# Case study: a designed minibinder against a polyketide cyclase

The target is a polyketide cyclase from Actinomycetota.

Target sequence: MAHVREPTTSETQTISVSIEREPAEVYRYLIDPRHLPVWAAGLAQSVEQRDGQWVVDSGDGEWTVEFAPENSYGVADHVVTRPDGATQLNPMRVLPNGRGSEVTFTLFRAEIGDDAAAWASLQETIATDLRVLRDTLEGAG

Starting binder sequence: SEADRLIKEMKEEVERLAKEGASKKEIREVVEKYKELLKDYPQIEVVLEFVGGRVPLVVVSYNN

Co-folded model of the target and the binder:
Amino acid sequence: MAHVREPTTSETQTISVSIEREPAEVYRYLIDPRHLPVWAAGLAQSVEQRDGQWVVDSGDGEWTVEFAPENSYGVADHVVTRPDGATQLNPMRVLPNGRGSEVTFTLFRAEIGDDAAAWASLQETIATDLRVLRDTLEGAG
Amino acid sequence: SEADRLIKEMKEEVERLAKEGASKKEIREVVEKYKELLKDYPQIEVVLEFVGGRVPLVVVSYNN
């Protein structure tokens, strides 16, 4: 007899953008923290390397950013850490799509909770970031 | 009930400012204004977070 348990998963949304550039080019651009102020301006108003770590000015304090080690799978996950040690995983992937790329960013509603307006706003903000990334890489920007 | 009204107003104002593209500093200033108005309810704790460094979230909790 199967036990019924409260679900532990939360609603998710994967936001994506198609980019007419080869995956290797997109990946190299995306994993370079110095580009964060260009496409992810909400996260990073500026960036510098300090004592071997990447530090971003978020506009509400300094965070560190650490990308997954360079890999051949297109994994561009990065973890942002506040000074108090709180962390946020930003899971991203670069995949082939025809001769171009598909870039994904997965969001978890647990990060927001019950605030439907904040959840919708996060999805829109990430979609906008991905469009800026595309426009920058394609030169339309 | 008065506290509930203030909390609702605060969340609505933060949401409006975020939609209008207000700076994080401006949003924090609004939250601090409401925290001052809520001083008479010391059991209420208000914390402003920016989820993913991007989206303001006002977290309200009650201390026992």

Every structure and every outcome described here was computed; none was measured in an assay.

## 1. Glu15 to His

Glu15 to His: predicted to be a better binder. Residue 15 lies on the binder's first helix. As Glu it made only marginal contact with the target's Ala117; as His it rested firmly against that residue. A plausible reason is that an aromatic ring suits a small nonpolar neighbor better than a charged carboxylate does. His15 was carried forward into the running best.

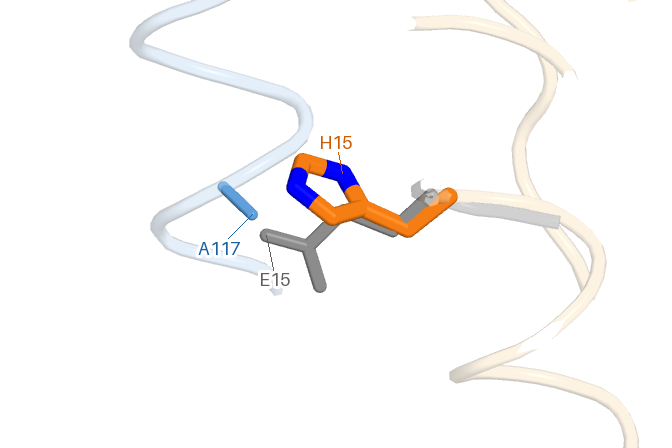
Glu15 to His, with the old side chain in gray, the new one in orange and the target's Ala117 in blue. Each close-up shows one of several predicted models, with close polar atoms joined by dashes; the text counts only contacts that most of the models share.

## 2. Val51 to Met

When Val51 to Met was modeled, the complex with the target was destabilized relative to the running best. Residue 51 is on the binder's first strand, where Val sat against the target's Ile112. Met kept that contact and added one with the target's Glu111. Both side chains are nonpolar, and the contacts do not explain the loss; the longer side chain may simply have fitted less well. Val51 was kept.

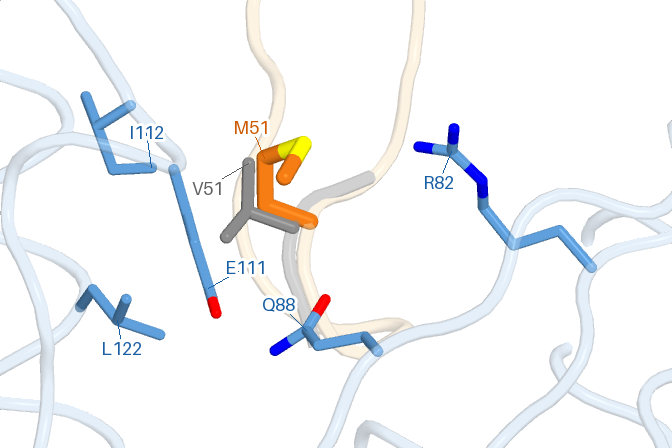
Val51 to Met, shown with the target's Arg82, Gln88, Glu111, Ile112 and Leu122.

## 3. Val51 to Arg

With Val51 changed to Arg, binding to the target was expected to be far poorer. The Val had offered a compact nonpolar surface to the target's Ile112. Arg still touched Ile112 and hydrogen-bonded to the backbone of the target's Glu111, but it also brought a positive charge close to the target's Arg82. Repulsion between those like charges probably contributed to the drop. Val51 stayed in the running best.

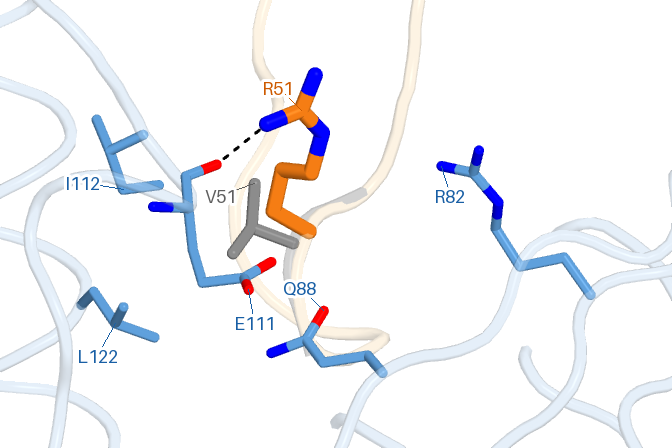
Val51 to Arg, shown with the target's Arg82, Gln88, Glu111, Ile112 and Leu122.

## 4. Lys24 to Arg

Lys24 to Arg: predicted to be a much worse binder. On the binder's second helix, the Lys side chain hydrogen-bonded to the backbone of the target's Gly42 and Ser58 and lay against Gly59 and Asp60. Arg kept the positive charge and gained a salt bridge with Asp60, a hydrogen bond to the backbone of Leu43 and contact with Trp63. The Gly42 bond, however, was gone.

Elsewhere, the binder's His15 gained a hydrogen bond to the target's Ser121, while the binder's Phe50 lost Asp60 and its Arg54 lost Thr125 and Ile126. Those losses may outweigh the gains, although the contact list alone does not settle it. Lys24 was retained.

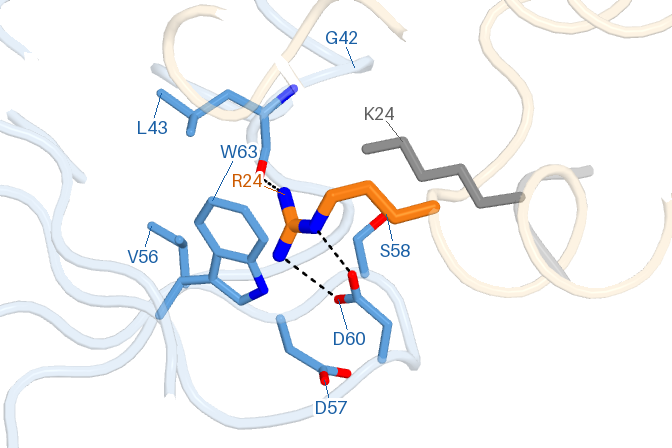
Lys24 to Arg, shown with the target's Gly42, Leu43, Val56, Asp57, Ser58, Asp60 and Trp63.

## 5. Lys24 to Leu

When Lys24 to Leu was modeled, the complex with the target was strongly destabilized. The prediction gave no placement of this variant reliable enough to read contacts from. What stood to be lost was the Lys side chain's hydrogen bonding to the backbone of the target's Gly42 and Ser58, beside the acidic Asp60. Leu can neither form such bonds nor carry a charge, which probably accounts for much of the fall. The running best did not change.

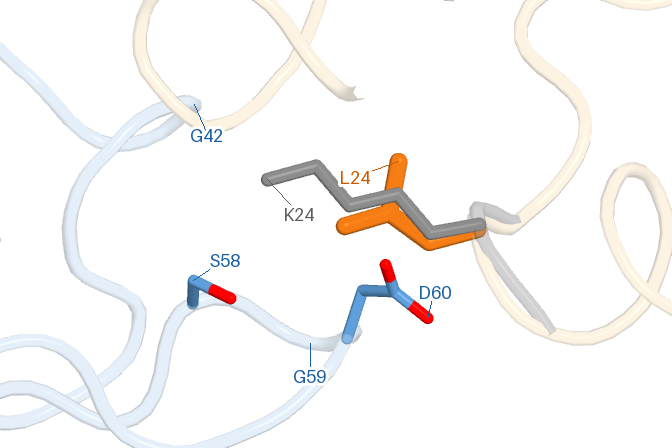
Lys24 to Leu, laid onto the earlier design's pose, with the target's Gly42, Ser58, Gly59 and Asp60.

## 6. Arg28 to Lys, Val51 to His and Gly53 to Ser

With Arg28 to Lys, Val51 to His and Gly53 to Ser made together, binding to the target was likely to be poorer. On the second helix, Arg28 had formed a salt bridge with the target's Asp60; Lys28 only lay against Asp60, with a hydrogen bond to the backbone of Gly59. On the first strand, His51 kept Ile112 and added Glu111, Leu122 and a hydrogen bond to Gln88.

In the loop between the strands, Gly53 had made only slight contact. Ser53 hydrogen-bonded to the target's Ser58 and Asp60 and touched Leu43 and Trp63. The binder's Lys24 also shifted, gaining a salt bridge with Asp60. The richer contacts do not explain the decline, and it cannot be assigned to any one of the three changes. None was kept.

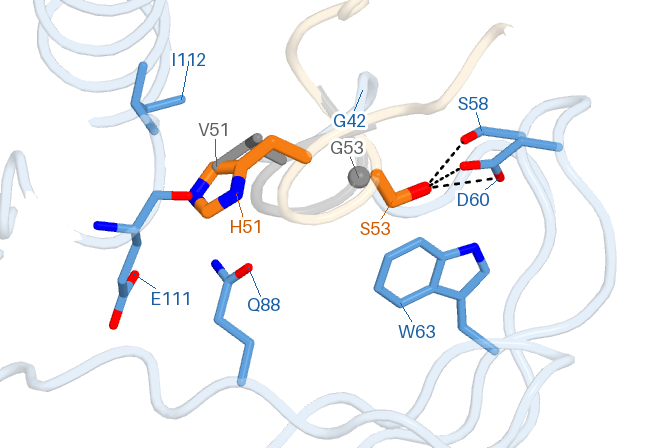
Val51 to His and Gly53 to Ser, shown with the target's Gly42, Ser58, Asp60, Trp63, Gln88, Glu111 and Ile112.

## 7. Phe50 to Leu

Phe50 to Leu: predicted to be a much worse binder. Residue 50 is on the first strand, where the Phe ring lay against the target's Asp60. The Leu variant had no dependable modeled pose, so its contacts cannot be compared. Leu is nonpolar too, but smaller and without a ring, which suggests that the aromatic surface mattered here. Phe50 was kept.

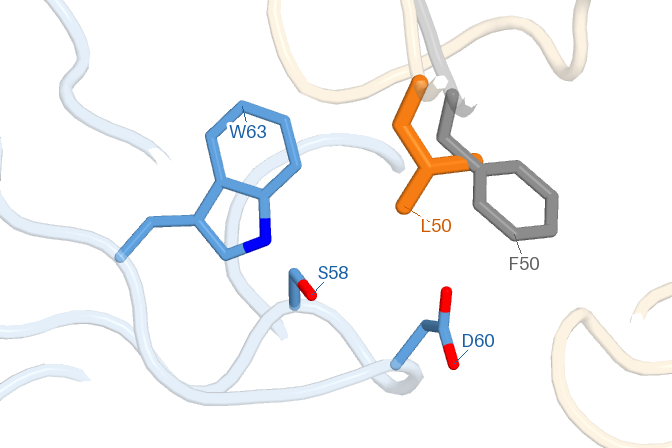
Phe50 to Leu, shown with the target's Ser58, Asp60 and Trp63.

## 8. Arg54 to Asn

When Arg54 to Asn was modeled, the complex with the target was strongly destabilized. On the binder's second strand, Arg54 formed a salt bridge with the target's Asp129 and ran alongside Gly42, Thr125 and Ile126. No trustworthy arrangement emerged for the Asn variant. Asn is shorter and uncharged, so it could not replace the salt bridge, a likely reason for the loss. Arg54 remained.

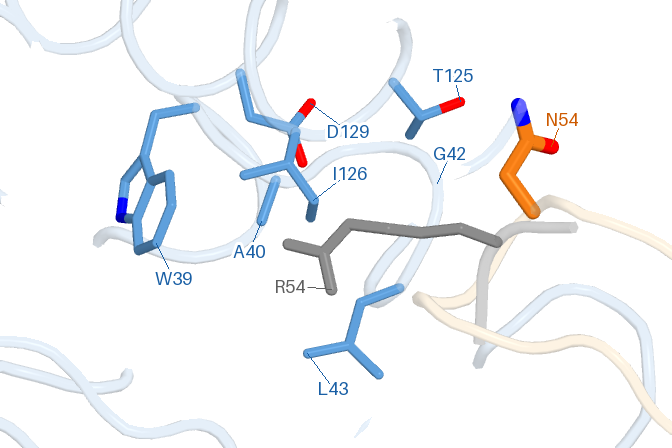
Arg54 to Asn, shown with the target's Trp39, Ala40, Gly42, Leu43, Thr125, Ile126 and Asp129.

## 9. Arg28 to Leu

With Arg28 changed to Leu, binding to the target was expected to be far poorer. The Arg, on the second helix, had paired with the target's Asp60 through a salt bridge. Leu has no charge to offer that acid, and this probably weighed heavily, though the model was too uncertain to show what took the salt bridge's place. The running best kept Arg28.

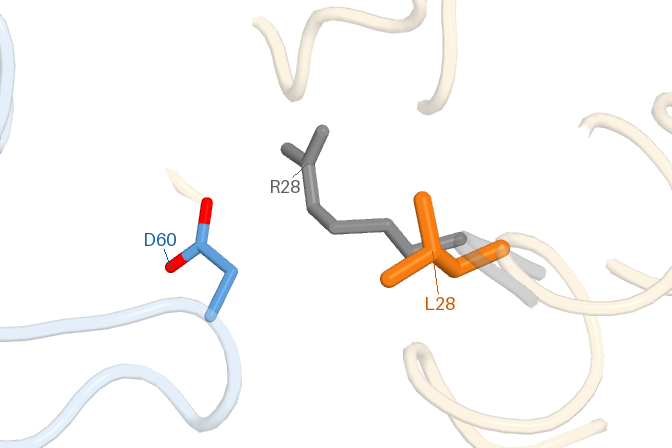
Arg28 to Leu, shown with the target's Asp60.

## 10. Ala18 to Phe

Ala18 to Phe: predicted to be a better binder. Residue 18 is on the first helix, and as Ala it had no lasting contact with the target. Phe reached the target's Ser121, and the neighboring binder residue Lys19 gained a salt bridge with the target's Glu124. The larger side chain probably helped by covering surface that Ala left open. Phe18 joined His15 in the running best.

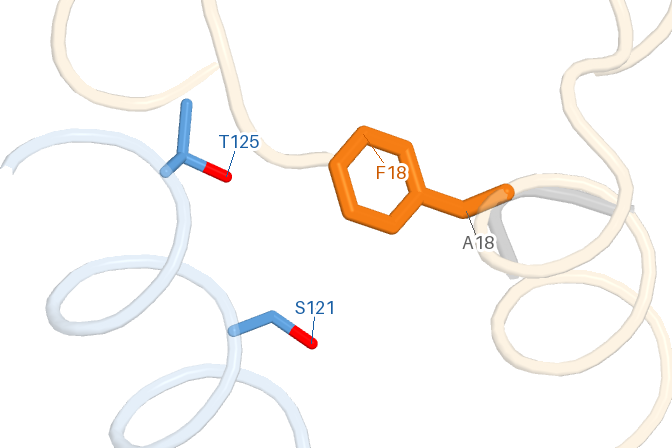
Ala18 to Phe, shown with the target's Ser121 and Thr125.

## 11. Asp4 to Glu

When Asp4 to Glu was modeled, the complex with the target was essentially unaffected. Residue 4, near the start of the first helix, had no steady contact with the target either before or after. The change also preserved the negative charge, so a neutral result is unsurprising. The only shift noted was a contact between the binder's Glu49 and the target's Arg82. Asp4 was kept.

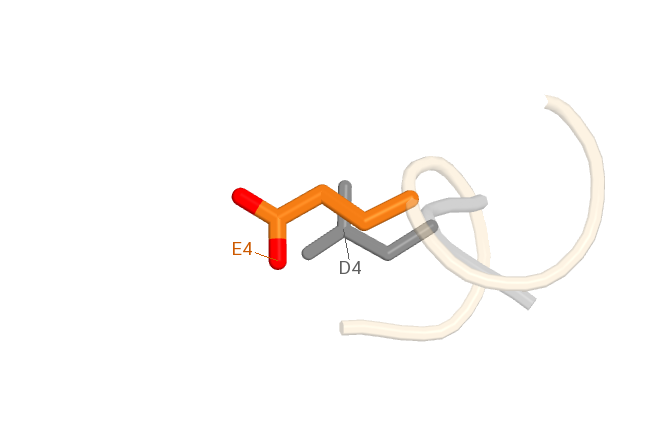
Asp4 to Glu, with no target residue close enough to be drawn.

## 12. Arg54 to Tyr

With Arg54 changed to Tyr, binding to the target was likely to be far poorer. Tyr held on to the old neighbors, the target's Gly42, Thr125 and Ile126, and added Leu43. It also hydrogen-bonded to Asp129, but the salt bridge was lost. Since most other contacts survived, the missing positive charge is the likeliest explanation. Arg54 stayed in place.

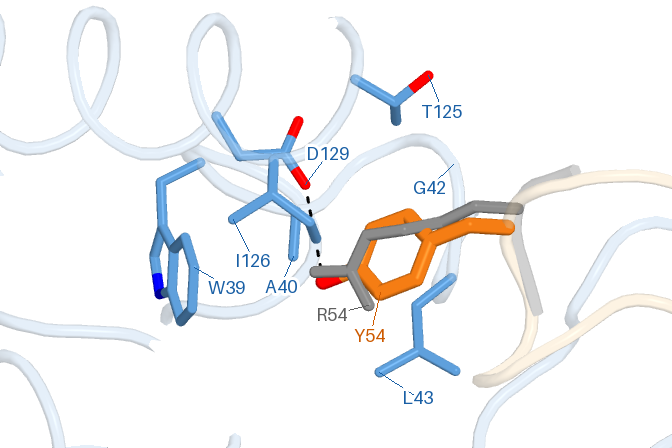
Arg54 to Tyr, shown with the target's Trp39, Ala40, Gly42, Leu43, Thr125, Ile126 and Asp129.

## 13. Lys25 to Gly, Arg54 to Ala and Leu57 to Lys

Lys25 to Gly, Arg54 to Ala and Leu57 to Lys, made together: predicted to be a much worse binder. Lys25, on the second helix, had only grazed the target's Gly59, and Gly25 made no steady contact. On the second strand, Ala54 kept Gly42 but lost Thr125, Ile126 and the salt bridge with Asp129. Lys57 kept Ile112 but lost Asp115.

The binder's Val55 also moved from the target's Ala118 toward Thr125. The loss of charge and reach at position 54 probably contributed, but the round does not separate the three effects. All three changes were dropped.

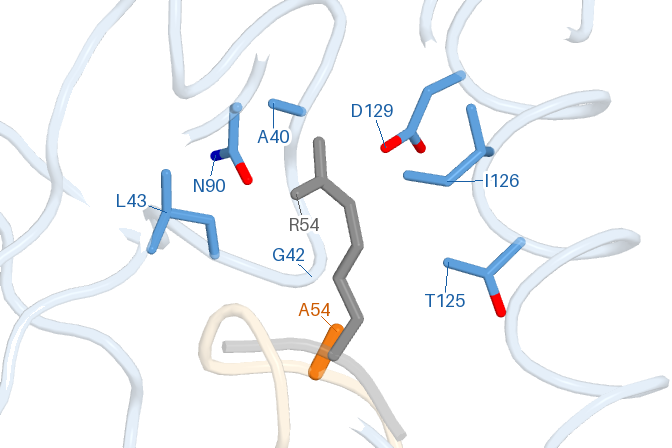
Arg54 to Ala, shown with the target's Ala40, Gly42, Leu43, Asn90, Thr125, Ile126 and Asp129.

## 14. Phe50 to Trp

When Phe50 to Trp was modeled, the complex with the target was about as stable as before. Trp kept the contact with the target's Asp60, hydrogen-bonded to it and reached Trp63. The binder's Arg28 also gained contact with Asp60, while its Lys19 lost the salt bridge with Glu124. These gains and losses may have offset each other. The running best kept Phe50.

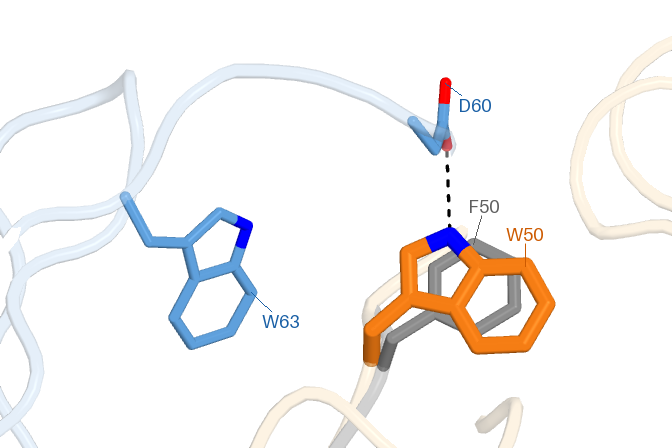
Phe50 to Trp, shown with the target's Asp60 and Trp63.

## 15. Glu49 to Arg, Phe50 to Trp and Gly52 to Ile

With Glu49 to Arg, Phe50 to Trp and Gly52 to Ile made together, binding to the target was expected to be better. On the first strand, Glu49 had formed a salt bridge with the target's Arg82; Arg49 lay against that residue despite the like charge. Trp50 again hydrogen-bonded to Asp60 and touched Trp63.

In the loop, residue 52 kept its backbone hydrogen bond to the target's Gln88, while the new Ile side chain met Gln88, Asn90, Phe105, Leu122 and Ile126. That added nonpolar contact is a plausible source of the gain, but neither it nor the change at 49 was tested alone. All three changes entered the running best.

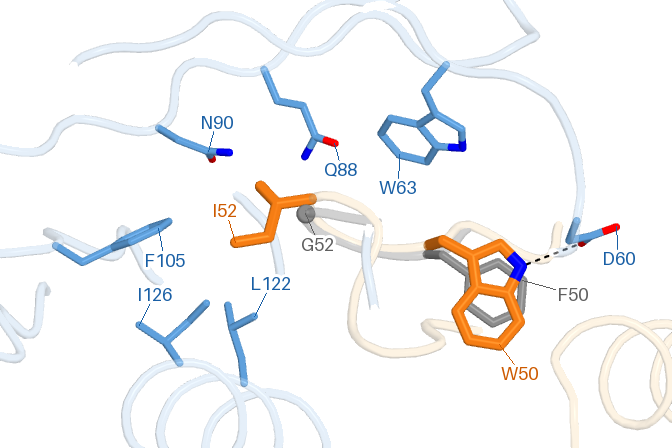
Gly52 to Ile and Phe50 to Trp, shown with the target's Asp60, Trp63, Gln88, Asn90, Phe105, Leu122 and Ile126.

## 16. Val51 to Ala

Val51 to Ala: predicted to be a worse binder. In the running best, Val51 sat against the target's Ile112 and Leu122; Ala left only faint contact with either. The smaller side chain probably gave up useful nonpolar surface. Nearby, the binder's Ile52 lost the target's Asn90, and its Lys24 lost a hydrogen bond to Ser58. Val51 was kept.

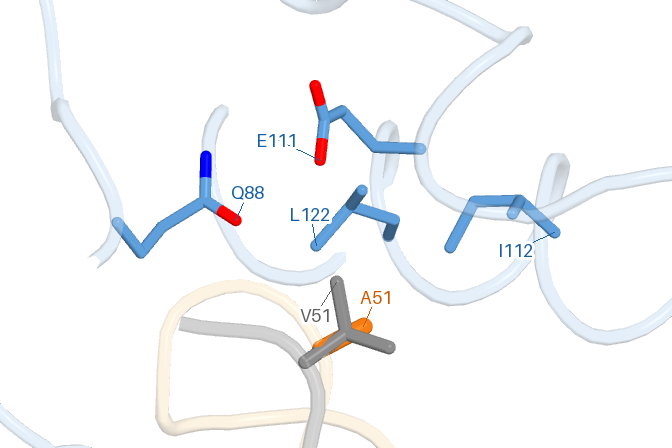
Val51 to Ala, shown with the target's Gln88, Glu111, Ile112 and Leu122.

## 17. Arg54 to His

When Arg54 to His was modeled, the complex with the target was strongly destabilized. His kept the target's Thr125 and touched Gly42, but lost Leu43, Ile126 and the salt bridge with Asp129. The binder's Ile52 also lost Gln88 and Asn90. His is shorter than Arg and often uncharged, which probably made it a poor substitute. Arg54 was retained.

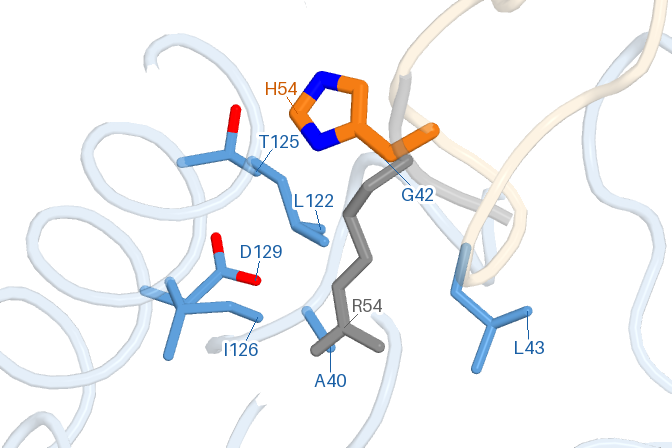
Arg54 to His, shown with the target's Ala40, Gly42, Leu43, Leu122, Thr125, Ile126 and Asp129.

## The best design

The overall best was the design from round 15, carrying His15, Phe18, Arg49, Trp50 and Ile52. It was predicted to bind far better than the starting design.

Final binder sequence: SEADRLIKEMKEEVHRLFKEGASKKEIREVVEKYKELLKDYPQIEVVLRWVIGRVPLVVVSYNN

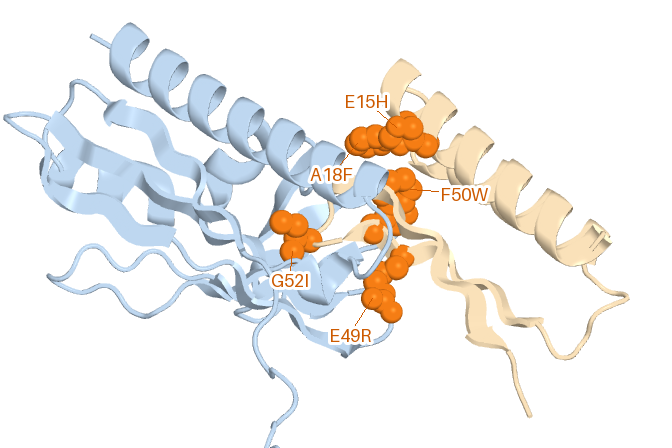
The whole final complex, with the target in pale blue, the binder in pale orange and the side chains that differ from the start as orange spheres.

## What this target favors in a binder

The predictions favor a positively charged second helix facing the target's Asp60. Position 24 favored Lys specifically: Leu and even Arg were far worse. At position 28, Arg is the safest choice, since Leu was far worse and Lys appeared only in a weaker combination.

Position 54 favored Arg, which pairs with the target's Asp129 while lying along its Thr125 and Ile126. Asn, Tyr and His each fared far worse, as did a combination containing Ala. Keeping the neighboring contacts, or a hydrogen bond to Asp129, was not enough.

Position 51 favored Val against the target's Ile112. Met and Ala were worse and Arg far worse, so both larger and smaller side chains are best avoided; His was seen only in a losing combination. Position 50 favored an aromatic ring near Asp60, with Phe and Trp about equal and Leu far worse.

On the first helix, His15 and Phe18 each helped, adding contact with the target's Ala117 and Ser121. In the loop, Ile52 looks promising against the nonpolar Phe105, Leu122 and Ile126, but it was tested only alongside Arg49 and Trp50, so its own share of the gain remains open, as does that of Arg49.